An arginine on a loop of the target stands out at this site, held by three acidic side chains and a tryptophan from the starting antibody's light chain. The target is a contact-dependent growth inhibition system immunity protein from Nocardioides, and the binder is an antibody Fv.

Target sequence: MNKTPALWNLVGIYFNQDWPEDYGSEEASINAFLEDFARERVELQNELKWILDHFHDEDELAAYLDAQGSEYLPPKELGGYRGWLIRILEQVRSAPA

Starting design: VH: EVQLVQSGAEVKKPGESLRISCKGSGYSFRFFTIEWVRQMPGKGLEWMGDILPENSDTNYSPSFQGHVTISADKSISTAYLQWSSLKASDTAMYYCARGLGSGYKTFKYWGQGTLVTVSS VL: DIVMTQTPLSLPVTPGEPASISCKSSQSLFYSDENDNALTWYLQKPGQSPQLLIYWASDRASGVPDRFSGSGSGTDFTLKISRVEAEDVGVYYCQNTLVYPLTFGQGTKLEIK

Folding the sequences together gives this model.
Amino acid sequence: MNKTPALWNLVGIYFNQDWPEDYGSEEASINAFLEDFARERVELQNELKWILDHFHDEDELAAYLDAQGSEYLPPKELGGYRGWLIRILEQVRSAPA
Amino acid sequence: EVQLVQSGAEVKKPGESLRISCKGSGYSFRFFTIEWVRQMPGKGLEWMGDILPENSDTNYSPSFQGHVTISADKSISTAYLQWSSLKASDTAMYYCARGLGSGYKTFKYWGQGTLVTVSS
Amino acid sequence: DIVMTQTPLSLPVTPGEPASISCKSSQSLFYSDENDNALTWYLQKPGQSPQLLIYWASDRASGVPDRFSGSGSGTDFTLKISRVEAEDVGVYYCQNTLVYPLTFGQGTKLEIK
């Protein structure tokens, strides 16, 4: 639980059961996180790198993200959970400070 | 877009009860505290208290403890500020606000305010 | 309760000139877990709700022009406007955002003279 507290905030708040109505897209959810949790930006990047290095199996990633409170099932054609985490990392790196 | 929309202006008499509301939209309402701030006519800002809608954890300024009640209904994304018995000195503008995340209380989003007038 | 004291309470300025507002707290606002100071600045323009300017003593909120800067630590904090513009008129408030109650300063009214 405490290994990835910034990710926990991201997925638990912005990808919970209500996220499609509140935010509507991956990009919008991530932008809202960066606005609300600006000081966790670097921590999130480090956590994402750690997860991508530590977990390689989609079932392991799915279990980990579910445990963090995610209610989002990333499309398999876009790379599933691994693809989703990579898109988050890219957006966070490229977002204006 | 994050929005906080407050209920309309009120004109009341001393001793009457009142509940005003603050409805949040465009974000996950239950995970962010709603703050209440009073501004008496011609005066500065005063923090009254806050609530986390997720679990109803509520904090009051000592100046307002026992005088007002703060509550929330997360099912309709609405926070409330309530008096059981208004006084003339309760005449003021009342704002609700929402903070940024991560526990640091920074009031980023503000409602439009609710003017409450209490006079005989 | 932490008492927040602003000076000056009234600040007439000439457009294009700098402005400086002081905020002193009766106790330190340093938060060791963040290695930073929990001091927030707001502007309330005439007839409007307050708007966030600066948090963590020096972080500008999104959309705030870079002519606004915050500095200070412990109990002494300063908000500076490098070149005052007509749209900057209003009342500036500092706020203790470290511990409850989250007390405000009295406000500093900035006016064009």
């Amino acid at each position: 639980m405490n290994k990835t507290p910034a990710l926990w905030n991201l997925v638990g708040i912005y990808f919970n059961q209500d996220w499609p109505e509140d935010y509507g897209s991956e990009e919008a959810s991530i932008n809202a996180f960066l606005e609300d949790f600006a000081r966790e930006r670097v921590e999130l990047q480090n956590e994402l790198k750690w997860i991508l290095d530590h977990f390689h199996d989609e079932d392991e990633l799915a279990a980990y993200l579910d445990a963090q409170g995610s209610e989002y099932l990333p499309p398999k054609e876009l790379g599933g959970y691994r693809g989703w985490l990579i898109r988050i990392l890219e957006q966070v790196r490229s977002a204006p400070a | 877009e994050v929005q906080l929309v407050q209920s309309g202006a009120e004109v009341k008499k001393p001793g009457e009860s009142l509940r005003i509301s603050c409805k949040g939209s465009g974000y996950s309402f239950r995970f962010f505290t709603i703050e209440w701030v009073r501004q008496m006519p011609g005066k500065g800002l005063e923090w009254m208290g806050d609530i986390l809608p997720e679990n109803s954890d509520t904090n009051y300024s000592p100046s307002f403890q026992g005088h007002v009640t703060i509550s929330a209904d997360k099912s309709i994304s609405t926070a409330y500020l309530q008096w059981s018995s208004l006084k003339a000195s309760d005449t003021a503008m009342y704002y609700c606000a929402r903070g940024l995340g991560s526990g640091y209380k920074t009031f980023k989003y503000w409602g439009q305010g609710t003017l409450v007038t209490v006079s005989s | 309760d932490i008492v927040m004291t602003q000076t000056p309470l009234s600040l007439p300025v000439t457009p294009g000139e700098p402005a400086s507002i002081s905020c002193k707290s009766s106790q330190s606002l340093f938060y060791s877990d963040e290695n930073d100071n929990a001091l927030t600045w707001y502007l309330q323009k005439p007839g409007q709700s307050p708007q966030l300017l600066i948090y963590w003593a020096s972080d500008r909120a999104s959309g705030v022009p870079d002519r606004f800067s915050g500095s200070g630590s412990g109990t002494d904090f300063t908000l500076k406007i490098s070149r005052v513009e007509a749209e900057d008129v209003g009342v500036y408030y500092c706020q203790n955002t470290l511990v409850y109650p989250l007390t405000f300063g009295q406000g500093t009214k900035l006016e064009i003279k």

All structures and binding outcomes here are computational estimates, and none has been measured. Binder residues carry H: (heavy) or L: (light) and are numbered sequentially along each chain, while target residues have no prefix.

That arginine is R39. At the start, heavy-chain loop CDR-H1 meets I13, D22 and Y23, and CDR-H3 meets E35, D36 and F37. Each candidate is made from, and compared with, the best design so far, called the parent.

## Candidate 1

Problem: H:G101 forms a backbone hydrogen bond with D36, while H:Y104 has no lasting target contact. What does H:G101P + H:Y104P do?

Solution: The ranking is essentially unchanged, so the parent stays. H:P101 trades the hydrogen bond for packing against F37, perhaps an even exchange.

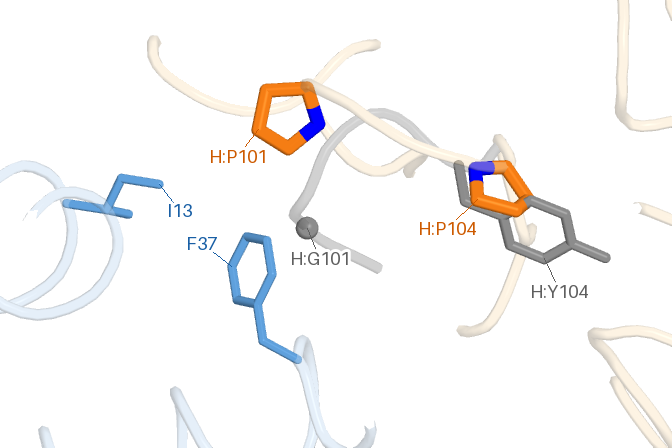
H:G101P + H:Y104P near I13 and F37, with old side chains gray (overlaid on the new pose), new ones orange and target residues blue. The close-ups each come from a single predicted structure, whose polar contacts are dashed; the text follows the consensus of the predictions, so the two can differ.

## Candidate 2

Problem: H:G99 makes no steady target contact, and H:S102 rests against F37. How does H:G99R + H:S102K fare?

Solution: It ranks higher and becomes the parent. H:R99 stays unengaged and H:K102 only grazes F37, but H:Y104 now engages F37 and R39, while H:K108 loses its E35 salt bridge. Added positive charge may suit this largely acidic site.

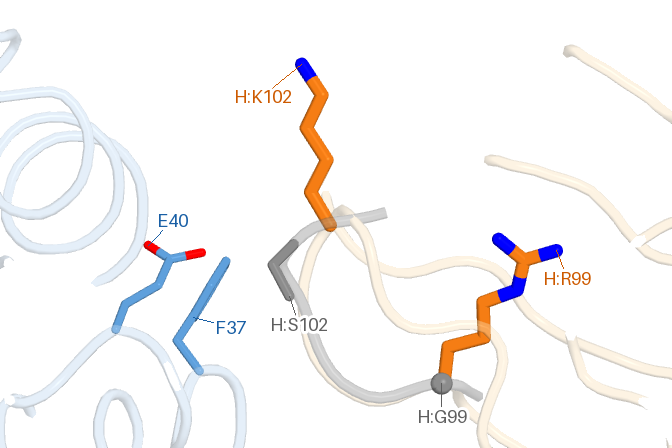
H:G99R + H:S102K, shown with F37 and E40.

## Candidate 3

Problem: H:L100 lies against D36, and framework residue L:Y55 brushes A38. What follows from H:L100A + L:Y55R?

Solution: The modelled interface deteriorates sharply. Alanine hardly reaches D36, and H:Y104 loses its hydrogen bond to R39, although H:K108 regains its salt bridge. Lost packing or a new positive charge near R39 could be responsible.

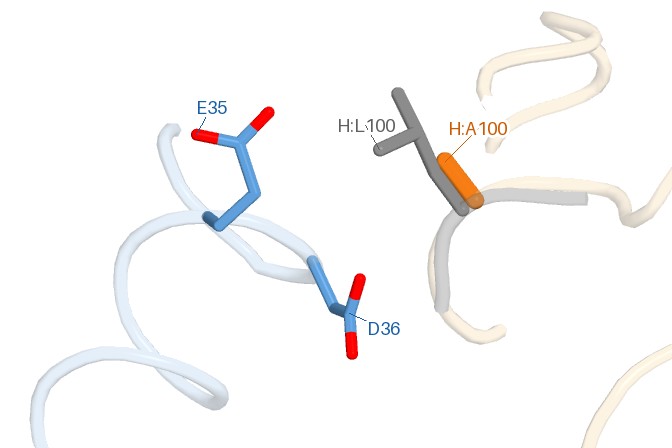
H:L100A beside E35 and D36.

## Candidate 4

Problem: H:G101 bonds to the D36 backbone, while H:E54 and L:Y31 lack steady target contacts. Where does H:E54G + H:G101P + L:Y31D rank?

Solution: Higher, and all three swaps carry forward. H:P101 packs against D36 and F37, H:R30 and H:F31 reach N16, and the H:K108 salt bridge returns, though some other contacts lapse. Proline may usefully stiffen the loop, but no swap can take sole credit.

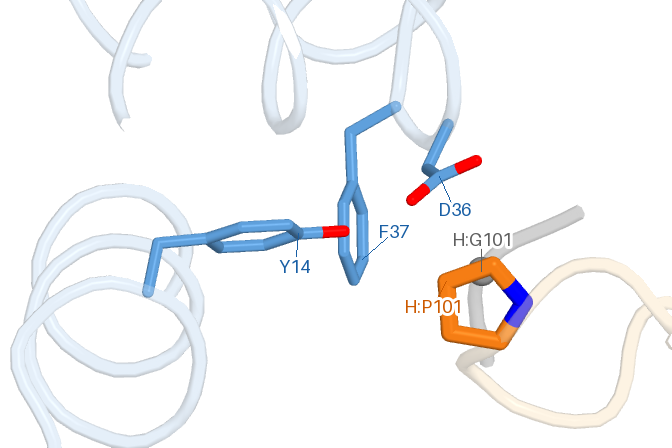
H:G101P with Y14, D36 and F37.

## Candidate 5

Problem: H:S28 hydrogen-bonds to N16, D22 and Y23, and H:P101 covers D36 and F37. What happens with H:S28N + H:P101N?

Solution: The candidate ranks far lower. Its placement on the target is too uncertain for contacts to explain why.

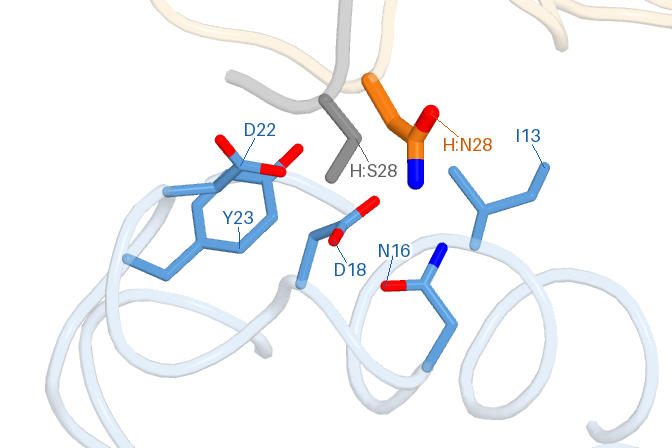
H:S28N with N16, D22 and Y23.

## Candidate 6

Problem: H:F31 leans on I13 and N16, and H:P101 on D36 and F37. What is the effect of H:F31N + H:P101E?

Solution: The modelled interface deteriorates greatly, and no reliable arrangement emerges. Both swaps make a nonpolar contact polar, and glutamate may also repel D36.

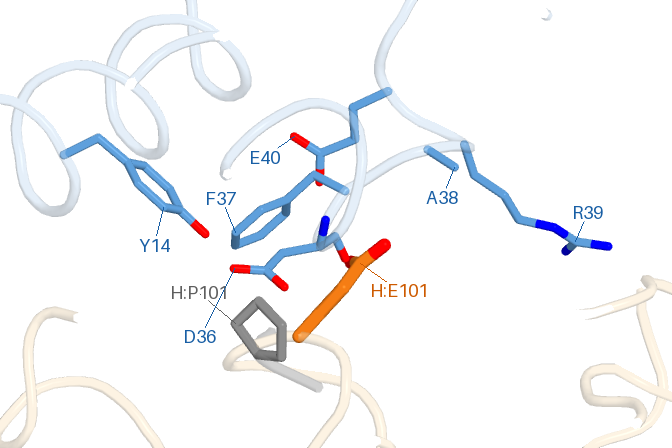
H:P101E with Y14 and the stretch from D36 to E40.

## Candidate 7

Problem: H:Y109 only skims E35 and D36. How does H:Y109L compare?

Solution: It ranks lower. Leucine keeps no steady target contact, though H:K102 picks up W8. Tyrosine's light touch, or its support of the loop, may therefore matter.

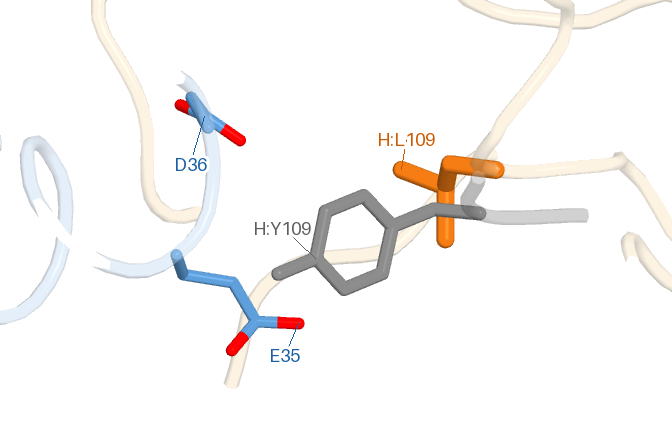
H:Y109L near E35 and D36.

## Candidate 8

Problem: H:F32 sits against I13 and Y14, H:L100 against D36, and L:S62 hydrogen-bonds to E35. What does H:F32Y + H:L100N + L:S62H bring?

Solution: A far lower ranking. H:Y32 hydrogen-bonds to Y14 and D36, and H:N100 to the D36 backbone, while L:H62 lets go of E35. Burying polar groups strips away their water, a cost the new bonds may not repay.

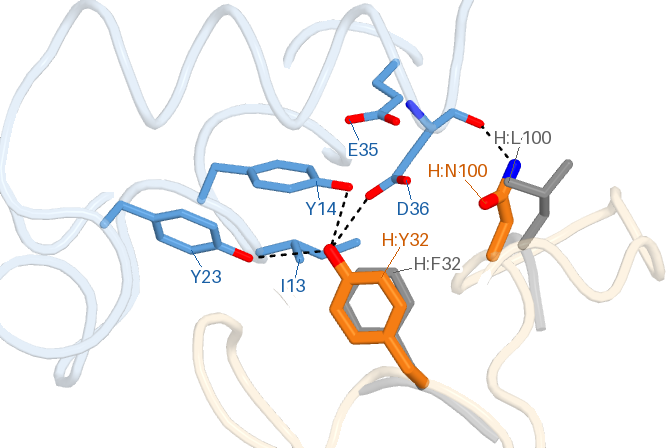
H:F32Y + H:L100N with I13, Y14 and D36.

## Candidate 9

Problem: H:F31 contacts I13 and N16, H:P101 contacts D36 and F37, and L:S62 bonds to E35. How does H:F31W + H:P101N + L:S62R perform?

Solution: The modelled interface deteriorates markedly, even though H:N101 bonds to the D36 backbone and L:R62 forms a salt bridge with E35. H:W31 keeps only I13, H:R30 loses N16 and H:F32 loses Y14, suggesting that CDR-H1 is less well seated.

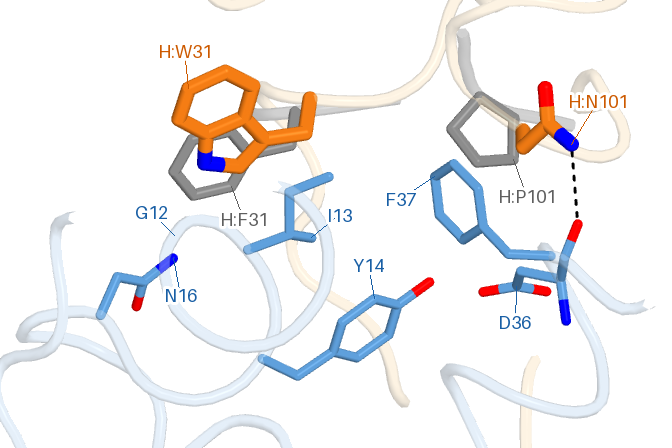
H:F31W + H:P101N with I13, N16, D36 and F37.

## Candidate 10

Problem: In the parent, H:Y104 hydrogen-bonds to E40. What does H:Y104P do on its own?

Solution: The modelled interface improves, giving a new parent. Proline makes no steady target contact, so direct contacts do not explain the gain. It may favor a useful loop shape in this background, since the same two prolines brought no gain in candidate 1.

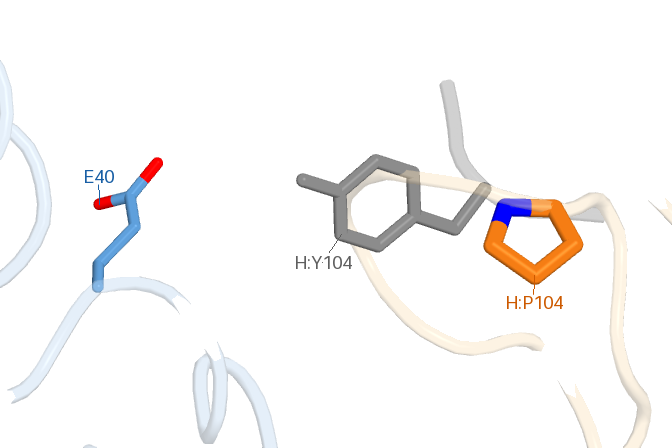
H:Y104P near E40.

## Candidate 11

Problem: H:S28 bonds to N16, D22 and Y23 and also nestles against Y23. Where does H:S28D land?

Solution: It ranks far lower. Aspartate keeps the N16 and Y23 bonds but sits close to D18 and D22, and H:F31, H:F32 and H:L100 each lose a packing contact. Repulsion between like charges is the likely cause.

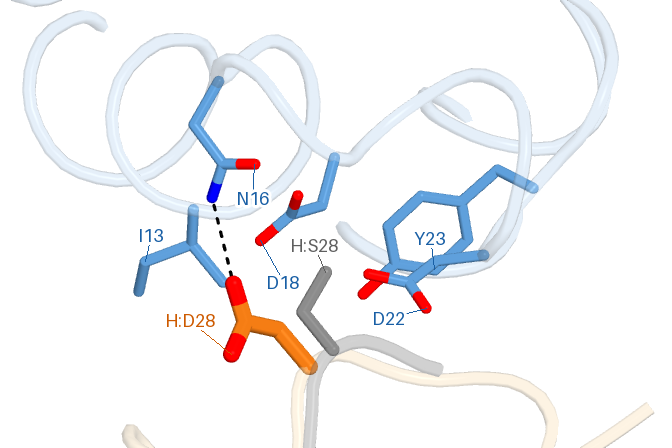
H:S28D among N16, D18, D22 and Y23.

## Candidate 12

Problem: H:F32 presses on I13 and Y14, H:L100 on D36, and L:Y55 just reaches A38. What comes of H:F32S + H:L100M + L:Y55F?

Solution: This candidate ranks much lower and cannot be placed with confidence. Losing the ring against I13 and Y14 is a plausible cause, though that swap is not isolated.

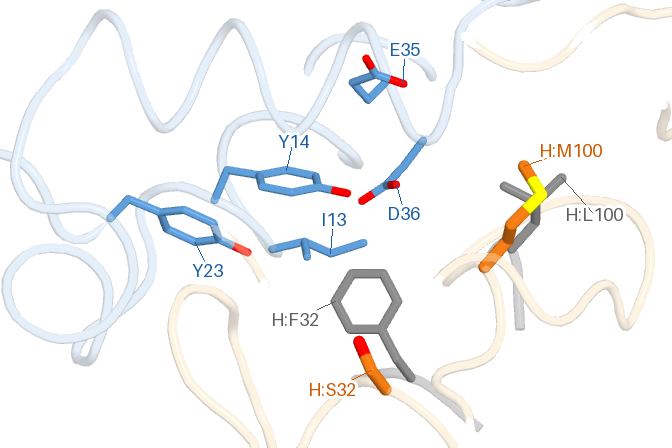
H:F32S + H:L100M with I13, Y14 and D36.

## Candidate 13

Problem: H:S28 bonds to N16, D22 and Y23, H:F31 covers I13 and N16, and L:Y55 grazes A38. What about H:S28F + H:F31M + L:Y55R?

Solution: The modelled interface deteriorates severely, leaving no trustworthy structure. Phenylalanine cannot make serine's side-chain hydrogen bonds and may crowd that spot, but the other swaps could contribute.

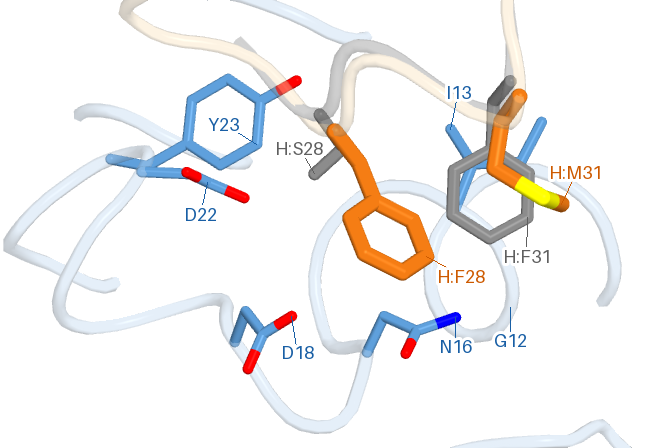
H:S28F + H:F31M with I13, N16, D22 and Y23.

## Candidate 14

Problem: H:Y27 lies against Y23. What changes with H:Y27I?

Solution: The design ranks far lower. Isoleucine merely brushes D22 and Y23. H:S28 gains a bond to the I13 backbone but stops packing against Y23, and H:F31 loses N16. The flat ring probably seats this loop better than a branched side chain can.

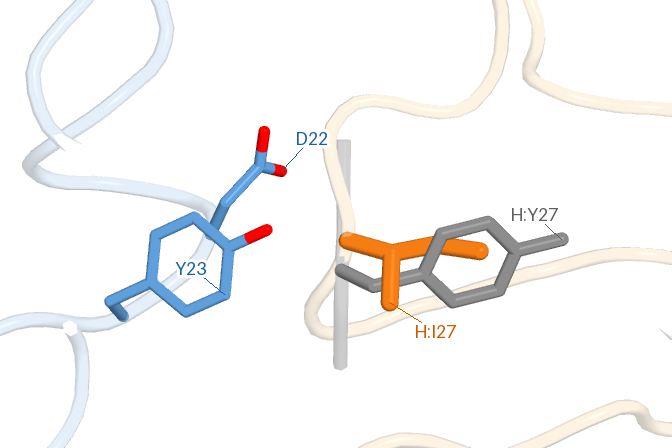
H:Y27I beside D22 and Y23.

## Candidate 15

Problem: H:F32 meets I13 and Y14, L:Y55 skims A38, and L:S62 bonds to E35. How does H:F32Y + L:Y55V + L:S62T turn out?

Solution: The modelled interface deteriorates steeply. L:T62 keeps its bond, L:V55 leaves A38, and H:Y32 again bonds to Y14 and D36, while H:S28 and H:L100 lose packing. Both candidates carrying H:F32Y fall far, hinting that the hydroxyl fits poorly, though neither tests it alone.

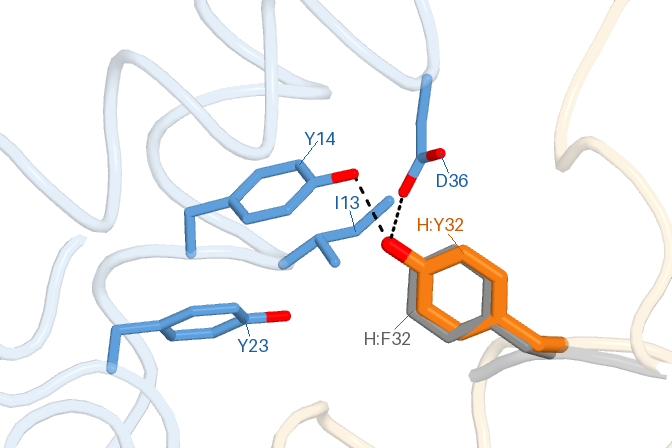
H:F32Y with I13, Y14, Y23 and D36.

## Candidate 16

Problem: H:S28 bonds to N16, D22 and Y23, H:F31 rests on I13 and N16, and H:T106 has no regular target partner. What does H:S28T + H:F31R + H:T106P yield?

Solution: It ranks much lower. H:T28 bonds to I13 and Y23 but no longer to N16 or D22, H:R31 touches I13 and bonds to the G12 backbone, and H:Y27 loses Y23. CDR-H1 seems to have shifted unfavorably.

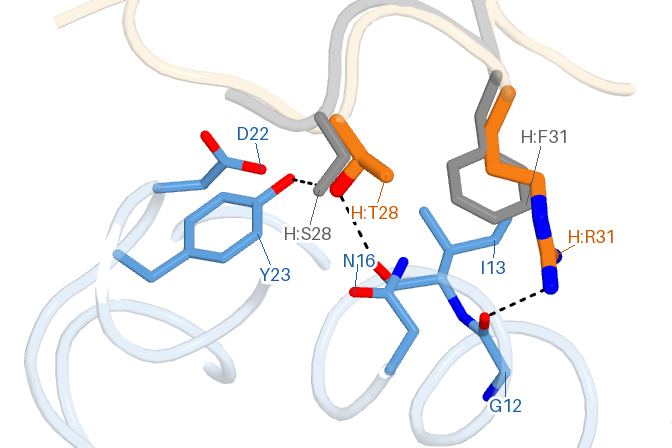
H:S28T + H:F31R with G12, I13, N16, D22 and Y23.

## Candidate 17

Problem: H:L100 packs against D36. How does H:L100Y rank?

Solution: Lower than the parent. Tyrosine still covers D36, while H:S28 exchanges its Y23 packing for a bond to the I13 backbone. The larger ring may nudge the binder, but the contacts give no clear explanation.

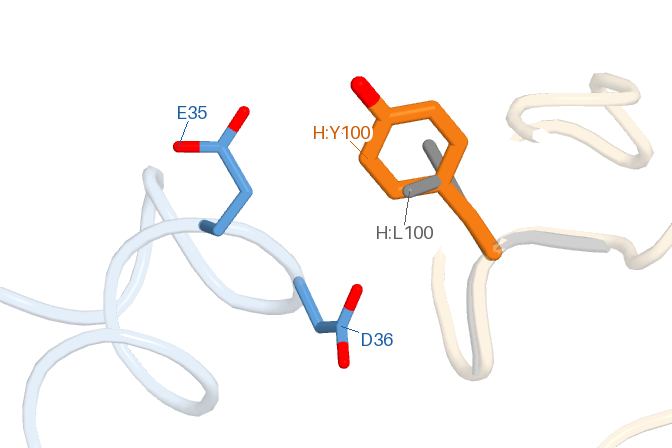
H:L100Y beside E35 and D36.

## What the target wants

The best design is candidate 10, which carries H:E54G + H:G99R + H:G101P + H:S102K + H:Y104P + L:Y31D. It ranks far higher than the start, with a confidently predicted interface.

Final design: VH: EVQLVQSGAEVKKPGESLRISCKGSGYSFRFFTIEWVRQMPGKGLEWMGDILPGNSDTNYSPSFQGHVTISADKSISTAYLQWSSLKASDTAMYYCARRLPKGPKTFKYWGQGTLVTVSS VL: DIVMTQTPLSLPVTPGEPASISCKSSQSLFDSDENDNALTWYLQKPGQSPQLLIYWASDRASGVPDRFSGSGSGTDFTLKISRVEAEDVGVYYCQNTLVYPLTFGQGTKLEIK

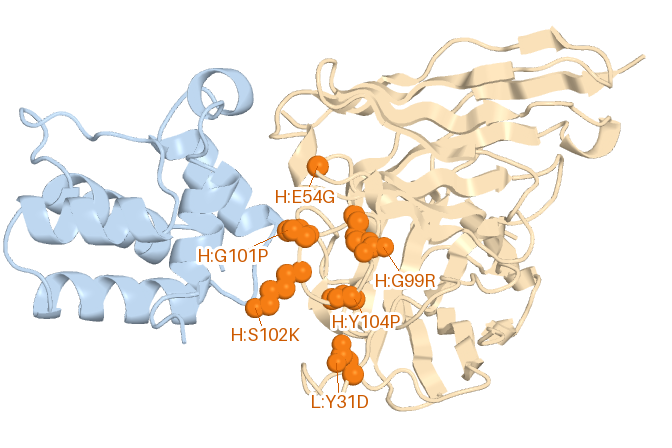
The whole final complex, with the target pale blue, the binder pale orange and side chains that differ from the start as orange spheres.

In CDR-H1, the predictions favor keeping the original residues: aromatic H:Y27 against Y23, small neutral H:S28 bonding to N16 and D22, H:R30 pairing with D18, and phenylalanines H:F31 and H:F32 over I13.

In CDR-H3, they favor nonpolar H:L100 and H:P101 over D36 and F37, proline at H:104, and positive H:R98, H:K102 and H:K108 facing D36, E40 and E35 respectively. In the light chain, L:D36, L:W56 and L:D59 surround R39, and L:S62 offers E35 a hydrogen bond.

Single swaps argue against an acid at H:28, an aliphatic replacement for H:Y27 or H:Y109, and a bulky ring at H:100. Less directly, the combined swaps warn against making H:31, H:32, H:100 or H:101 polar, even when the model shows new hydrogen bonds.